Our target is a bacterial VapC family toxin from a type II toxin-antitoxin system: MALALDEEVPAEIVRLFERITDEGATVPSIWRYEVANVLLLPVRRQRIDVESFQAGLADLERLPVAVDGSSSDRAWDEGASIARRHGLTVYDAAYLELAIRLALPLATLDRKLAQAARAEGVEVIGG

We start from this 66-residue minibinder: QNLNPAIIWDGPGLMKAIMAYLASDSELSAEEKLELLKRLIDEKVSSPKVREIFKRLVSMGYEAVR

Folding the sequences together gives this model.
């Protein structure tokens, strides 16, 4: 049944894996909190144990991902402005603020964030 | 710094999209979709360490939705 990977996996997911895994990535400081929250979902649903959750966090620490030290300083100024202009949470706006400031593409599959990025002239990968 | 990061990464959004794919209504089971994601990782990710990390992450996403 799983014969044709490029026919069965959404193309945006394929494109994203083509870009984000080998070249390194930069993320805003809120990223650490947000990925931890996402990994807690299966723990809360009692589908994985705490040890597996902790192993997942340790794995994330080993990815070639750089946390931008300036992003939290921008949250109440440009971050909030972007969030208001595009109807985003300030959490999502942090990614777009960083992409604008560093002049780098934004890899996202979130439709609302992708639309906002395009409106700001940021290249979107994935979505 | 000798690393030249090329992108800003919405990792939480990626995980949510993977969970949505795994949970989607289709001819494939969530288990079959998980296997396809693991094959995608094997094909696209060159670093063995990064492969294993992403395979564990997508498996955690599967556990969240099954």
């Amino acid at each position: 049944m799983a014969l044709a990977l490029d026919e069965e996996v959404p193309a945006e997911i394929v494109r994203l894996f083509e870009r984000i895994t080998d070249e390194g990535a930069t993320v805003p400081s809120i990223w650490r909190y947000e990925v931890a929250n996402v990994l807690l979902l299966p723990v809360r649903r009692q589908r994985i144990d705490v040890e597996s959750f902790q192993a997942g966090l340790a794995d994330l620490e080993r990815l070639p991902v750089a946390v931008d030290g300036s992003s939290s300083d921008r949250a109440w100024d440009e971050g909030a402005s972007i969030a208001r202009r595009h109807g985003l949470t300030v959490y999502d706006a942090a990614y777009l603020e960083l992409a604008i400031r560093l002049a780098l593409p934004l890899a996202t599959l979130d439709r609302k964030l992708a639309q906002a990025a395009r409106a700001e002239g940021v290249e979107v990968i994935g979505g | 710094q000798n690393l030249n990061p090329a992108i800003i990464w919405d990792g939480p959004g990626l995980m949510k999209a993977i969970m949505a794919y795994l949970a989607s209504d289709s001819e494939l089971s969530a288990e079959e979709k998980l296997e396809l994601l693991k094959r995608l990782i094997d094909e696209k990710v060159s670093s063995p360490k990064v492969r294993e990390i992403f395979k564990r992450l997508v498996s955690m996403g599967y556990e969240a939705v099954r």

Let's look at the site. A short binder strand makes backbone hydrogen bonds with target T26 on one side and target P105 and A107 on the other. The binder's three helices cover a broad, mostly helical target surface that includes V9, F17, V38, L39 and L63, with charged residues such as D59 and R62 nearby.

Every structure and binding effect we discuss is computed rather than measured. Each variant is made from the best design so far, the incumbent, and compared with it. Mutations are always in the binder.

## Variant 1

We begin with L3→I + A64→Q, which is predicted to leave binding about the same. Binder position 3 has no steady contact with the target either way. In the third helix, glutamine 64 still rests against target P42 but loses the backbone hydrogen bond to R45. We keep the starting design.

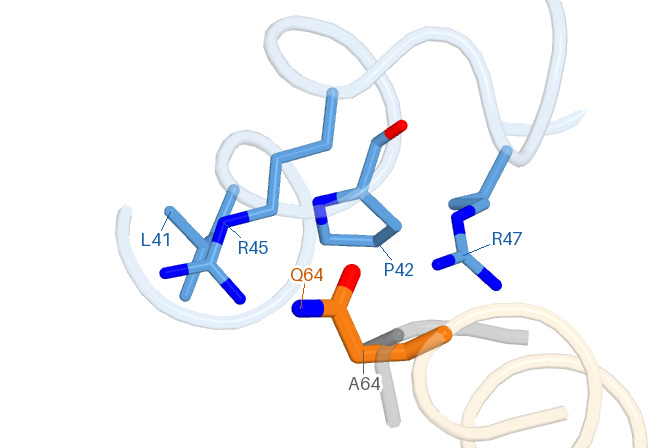
A64→Q beside target P42 and R45, with the old side chain gray, the new one orange and target residues blue. The close-ups each come from a single predicted structure, whose polar contacts are dashed; a bond that most other predictions lack is treated as absent in the text.

## Variant 2

Next comes I7→T + A17→Y, and predicted binding hardly moves. On the strand, threonine keeps the backbone bond to target T26 while giving up contact with I20, A25 and P105. In the first helix, tyrosine reaches target I13 and hydrogen-bonds to E12. The gains and losses may cancel, and neither mutation is kept.

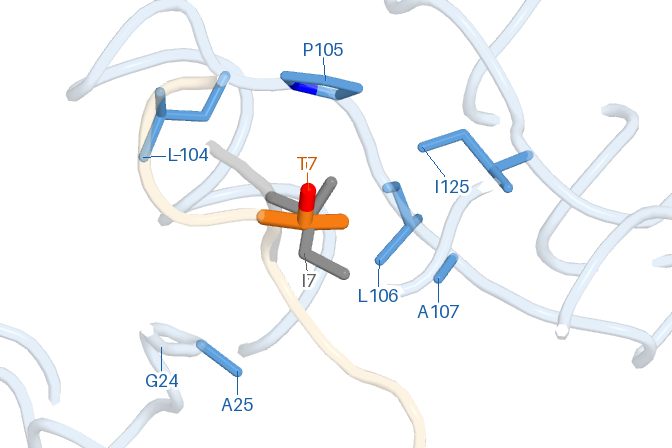
I7→T among target A25, P105, A107 and I125.

## Variant 3

W9→A + I53→W is predicted to weaken binding greatly. The strand's tryptophan lies among target I20, A25, V27, W31, L63 and V65, and alanine retains only the backbone bond to T26. Emptying that hydrophobic pocket is a likely cause. However, the new tryptophan in the third helix also trades target D59 and R62 for L60, so we cannot separate the effects. The incumbent stands.

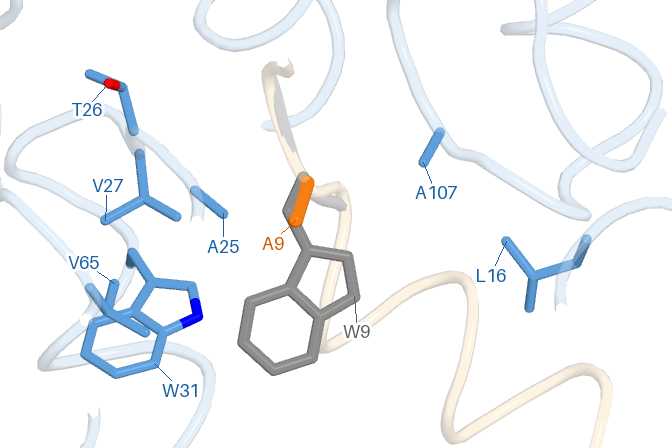
W9→A with target A25, V27, W31 and V65.

## Variant 4

With S47→N + R56→H, we see essentially no change in predicted binding. Binder loop position 47 makes no lasting contact before or after. At 56, a salt bridge to target D59 becomes a hydrogen bond from histidine, which suggests that a polar partner may serve there without a full charge. We carry neither forward.

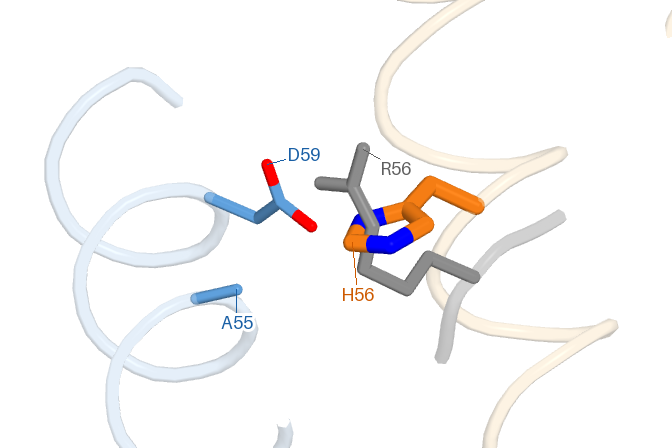
R56→H next to target A55 and D59.

## Variant 5

Now take D10→E + A64→F, which leaves predicted binding roughly level. Just past the strand, glutamate preserves the hydrogen bonds to target A107 and T108, and its longer side chain reaches Y95 and L113. Phenylalanine spreads over target L41, P42 and R45 but loses the backbone bond to R45. The added contact brings no clear benefit, so the incumbent stays.

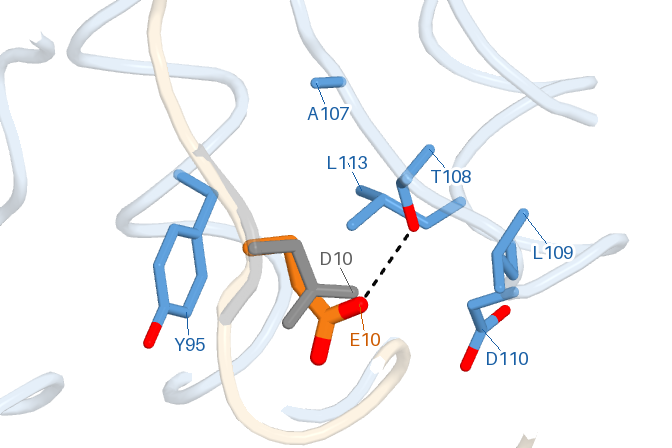
D10→E near target Y95, A107, T108 and L113.

## Variant 6

For I8→R + I53→L, the prediction is much weaker binding. Binder I8 nestles among target Y95, L98, A99, L104 and L106. Arginine instead forms salt bridges with target D92 and D110, and the strand loses its backbone bonds from position 8 to target P105 and from position 9 to target T26. The new charge pairs probably cannot repay the lost burial, although leucine 53 also drops a contact with target R62. Both are discarded.

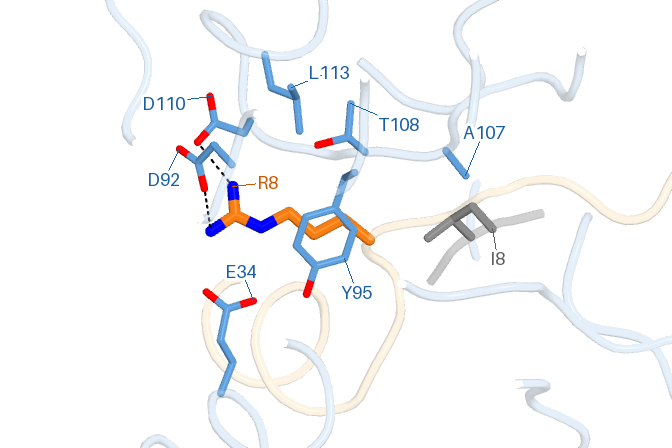
I8→R near target D92, Y95 and D110, with the old binder laid onto the new pose.

## Variant 7

I7→H + A64→T is predicted neither to strengthen nor to weaken binding appreciably. Histidine retains the isoleucine's neighbours and its backbone bond to target T26, and adds A107. Threonine keeps the backbone bond to target R45 and also touches L41. Both binder positions appear tolerant, and we continue with the starting design.

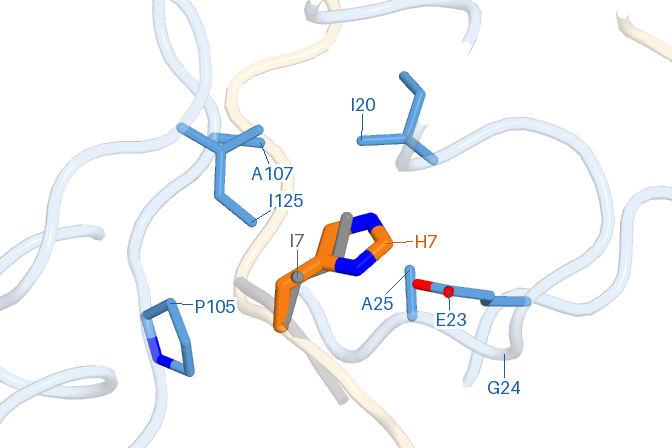
I7→H surrounded by target I20, A25, P105, A107 and I125.

## Variant 8

The pair V45→Y + E63→D is predicted to weaken binding. The loop tyrosine keeps contact with target T21 and adds a hydrogen bond to the backbone of F17. In the third helix, aspartate stays against target I48 but loses a backbone hydrogen bond with R47. That loss or the tyrosine's bulk could be responsible, but the contacts don't settle it. We set the pair aside.

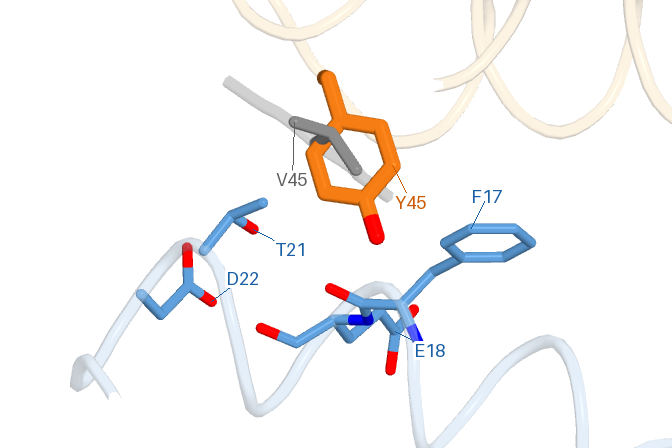
V45→Y alongside target F17, E18, T21 and D22.

## Variant 9

Two loop mutations, P5→S + L28→Q, leave predicted binding much as it is. Serine adds hydrogen bonds to target A25 and T26, while glutamine shifts from target E8 to L3. Elsewhere, binder Y21 loses its bond to the backbone of target E8. New hydrogen bonds must compete with water, which may limit their value here. Neither mutation is retained.

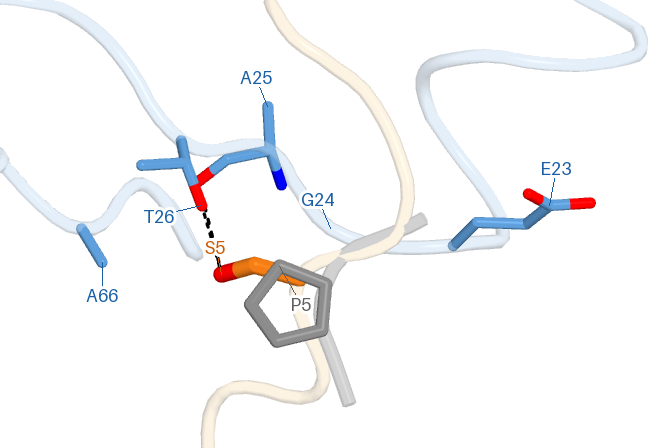
P5→S beside target G24, A25 and T26.

## Variant 10

L40→R + M60→I is predicted to strengthen binding. In the second helix, leucine 40 touches target L5, V14 and F17, whereas arginine lies along V9 and V14, presumably using its hydrocarbon stem. In the third helix, isoleucine 60 keeps target L39 and adds I48. Binder L14 and I18 also meet target I13, so the gain may reflect a better seating of the helices. This pair gives us a new incumbent.

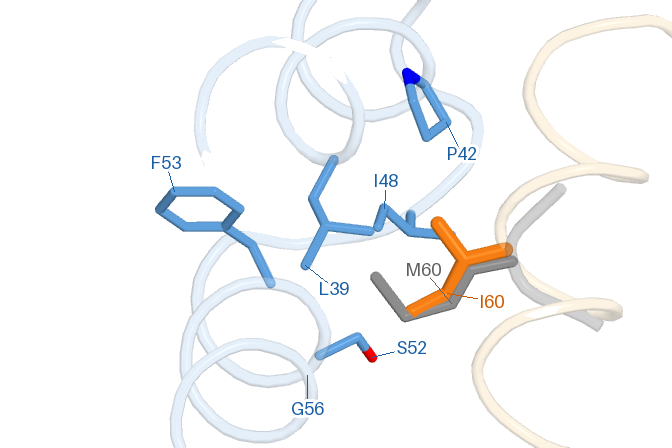
M60→I near target L39, P42 and I48.

## Variant 11

On that background, P12→F + L37→W weakens predicted binding. At the start of the first helix, phenylalanine gains target V38 but loses V35 and Y95. In the second, tryptophan moves from target V9 to P10 and I13. Meanwhile, binder L14, I18 and R40 lose touch with target L16, F17 and V14 respectively, as though the large rings displace their neighbours. We keep neither.

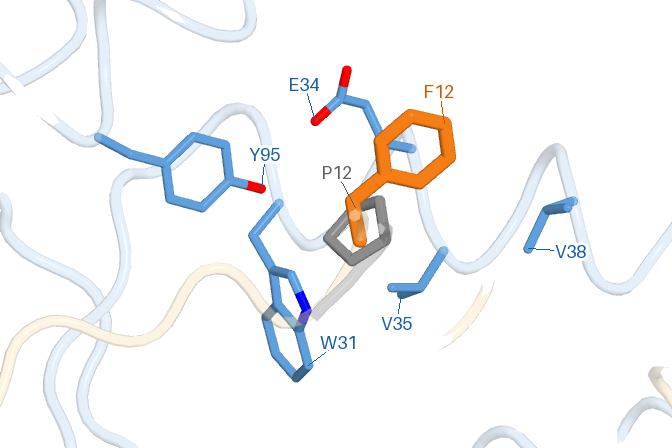
P12→F with target E34, V35, V38 and Y95.

## Variant 12

We turn to P5→V + Y21→N, which is predicted to weaken binding. Valine gives up proline's contact with target A25 and only grazes E23 and L104. In the first helix, asparagine still meets target V9 and P10, but offers less surface than an aromatic ring. Binder L37 and R40 also lose target V9, so poorer coverage of this patch is a plausible cause. The incumbent is unchanged.

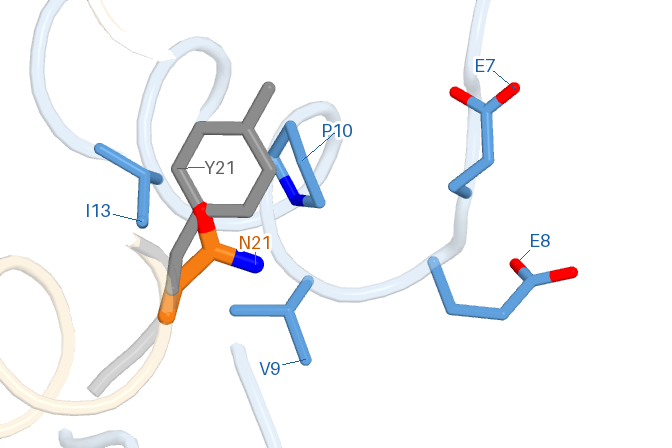
Y21→N next to target V9, P10 and I13.

## Variant 13

With D10→E + P12→I, binding is predicted to strengthen. Glutamate keeps the bonds to target A107 and T108 and reaches Y95, despite approaching the like charge of D92. Isoleucine loses target Y95 but holds E34 and V35 and adds V38, so it may fit this helix better than phenylalanine does.

You might credit the isoleucine, since D10→E brings no gain in variant 5. But both the partner mutation and the background differ there, so neither is isolated. Both join the incumbent.

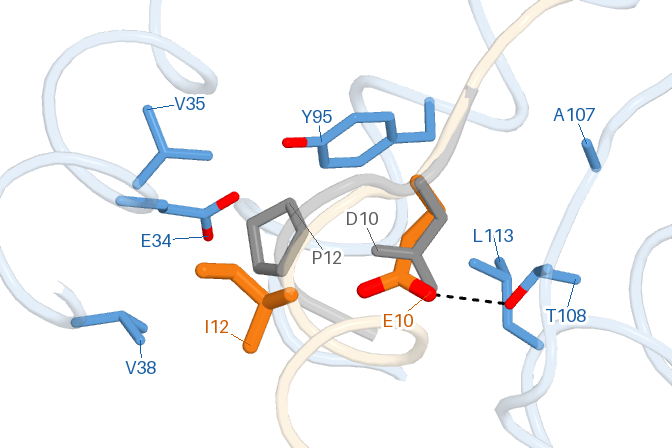
D10→E + P12→I among target E34, V35, V38, Y95 and T108.

## Variant 14

L37→Q + R40→K is predicted to weaken binding sharply. Leucine 37 only brushes the target, and glutamine actually adds a hydrogen bond to the backbone of target P10. Lysine, though, loses arginine's bond to the backbone of target D6 and its close contact with V9 and V14. The cost may come from that loss, from placing a polar amide against a hydrophobic patch, or from both. We reject the pair.

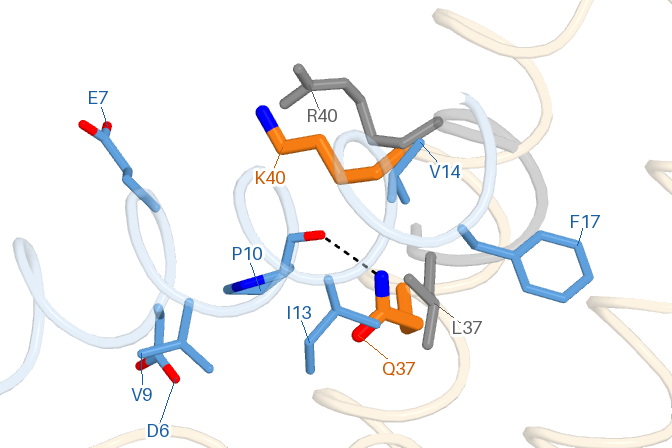
L37→Q + R40→K facing target D6, V9, P10, I13 and V14.

## Variant 15

In the third helix, K49→E + V50→D is predicted to strengthen binding. Lysine 49 sits against target R62, positive beside positive, and glutamate turns that contact into a salt bridge. Aspartate 50 stays against target T21, now with a hydrogen bond, and also touches L63. Better polar matching is a reasonable explanation, although binder Y21 and S26 gain bonds to target D6 as well. This variant becomes the incumbent.

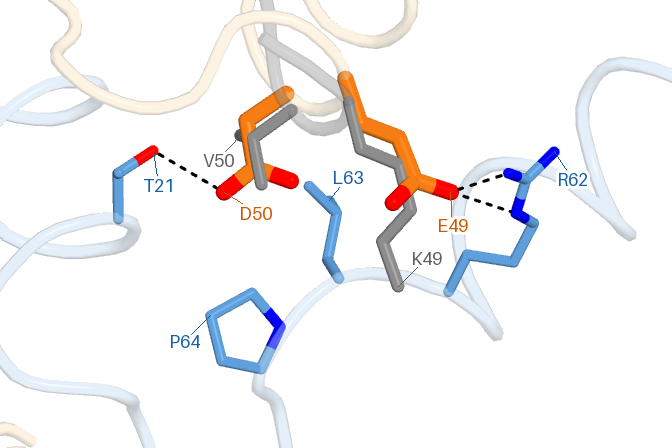
K49→E + V50→D with target T21, R62 and L63.

## Variant 16

E27→R + K44→M gives weaker predicted binding. In its loop, glutamate 27 rests on target A2, while arginine only skims A2 and L3. In the second helix, methionine keeps target V14 and adds R15, but binder L57 loses target F17. These small shifts don't clearly explain the result, and neither mutation is adopted.

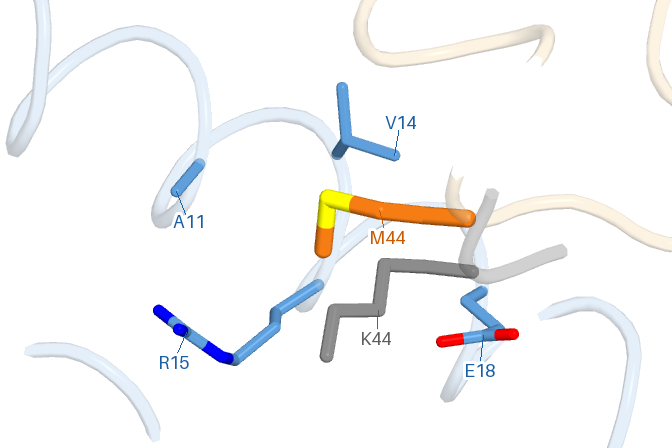
K44→M near target V14, R15 and E18.

## What this target wants

The best design overall is variant 15, carrying D10→E + P12→I + L40→R + K49→E + V50→D + M60→I. It is predicted to bind far more strongly than the start, with a confidently modelled interface.

Here is its sequence: QNLNPAIIWEGIGLMKAIMAYLASDSELSAEEKLELLKRRIDEKVSSPEDREIFKRLVSIGYEAVR

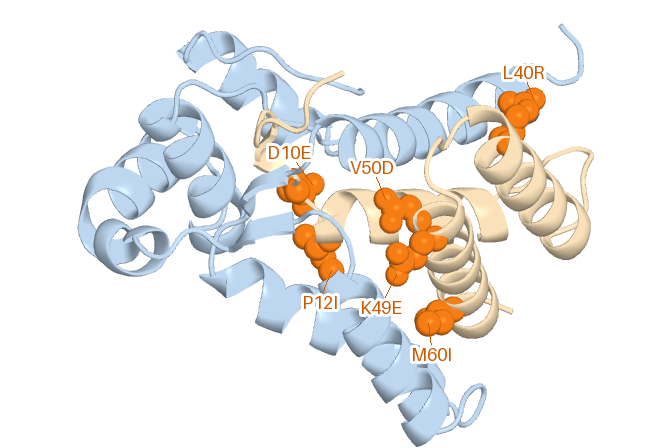
The whole final complex, with the target pale blue, the binder pale orange and side chains that differ from the start as orange spheres.

So what do the predictions favor? First comes a strand whose backbone pairs with target T26, P105 and A107. Binder I8 supplies an aliphatic side chain to the pocket around target L98 and L106, and binder W9 supplies a large aromatic one beside target I20, W31 and V65.

Second, they favor helices that cover hydrophobic surface closely. Binder I12 meets target V38, binder I60 meets target L39 and I48, and binder L14, L37 and F54 gather around target I13 and F17. Near the target's N-terminus, the favored design keeps a tyrosine at binder position 21 and an arginine at 40.

Third, they favor matched polar partners: binder E10 with target T108, binder E49 with target R62, and binder D50 with target T21. Binder positions 7 and 64 appear to accept a range of side chains.

The predictions argue against charging binder position 8 or shrinking 9, though both changes come with a replacement of binder I53, which is therefore worth preserving too. They also disfavor large rings at 12 and 37 together, and glutamine at 37 combined with lysine at 40. Because the mutations come in pairs, these lessons about single positions remain inferences. Across the variants, an added hydrogen bond or salt bridge is no guarantee of stronger predicted binding, and the favored designs add theirs while keeping the strand's hydrophobic anchors in place.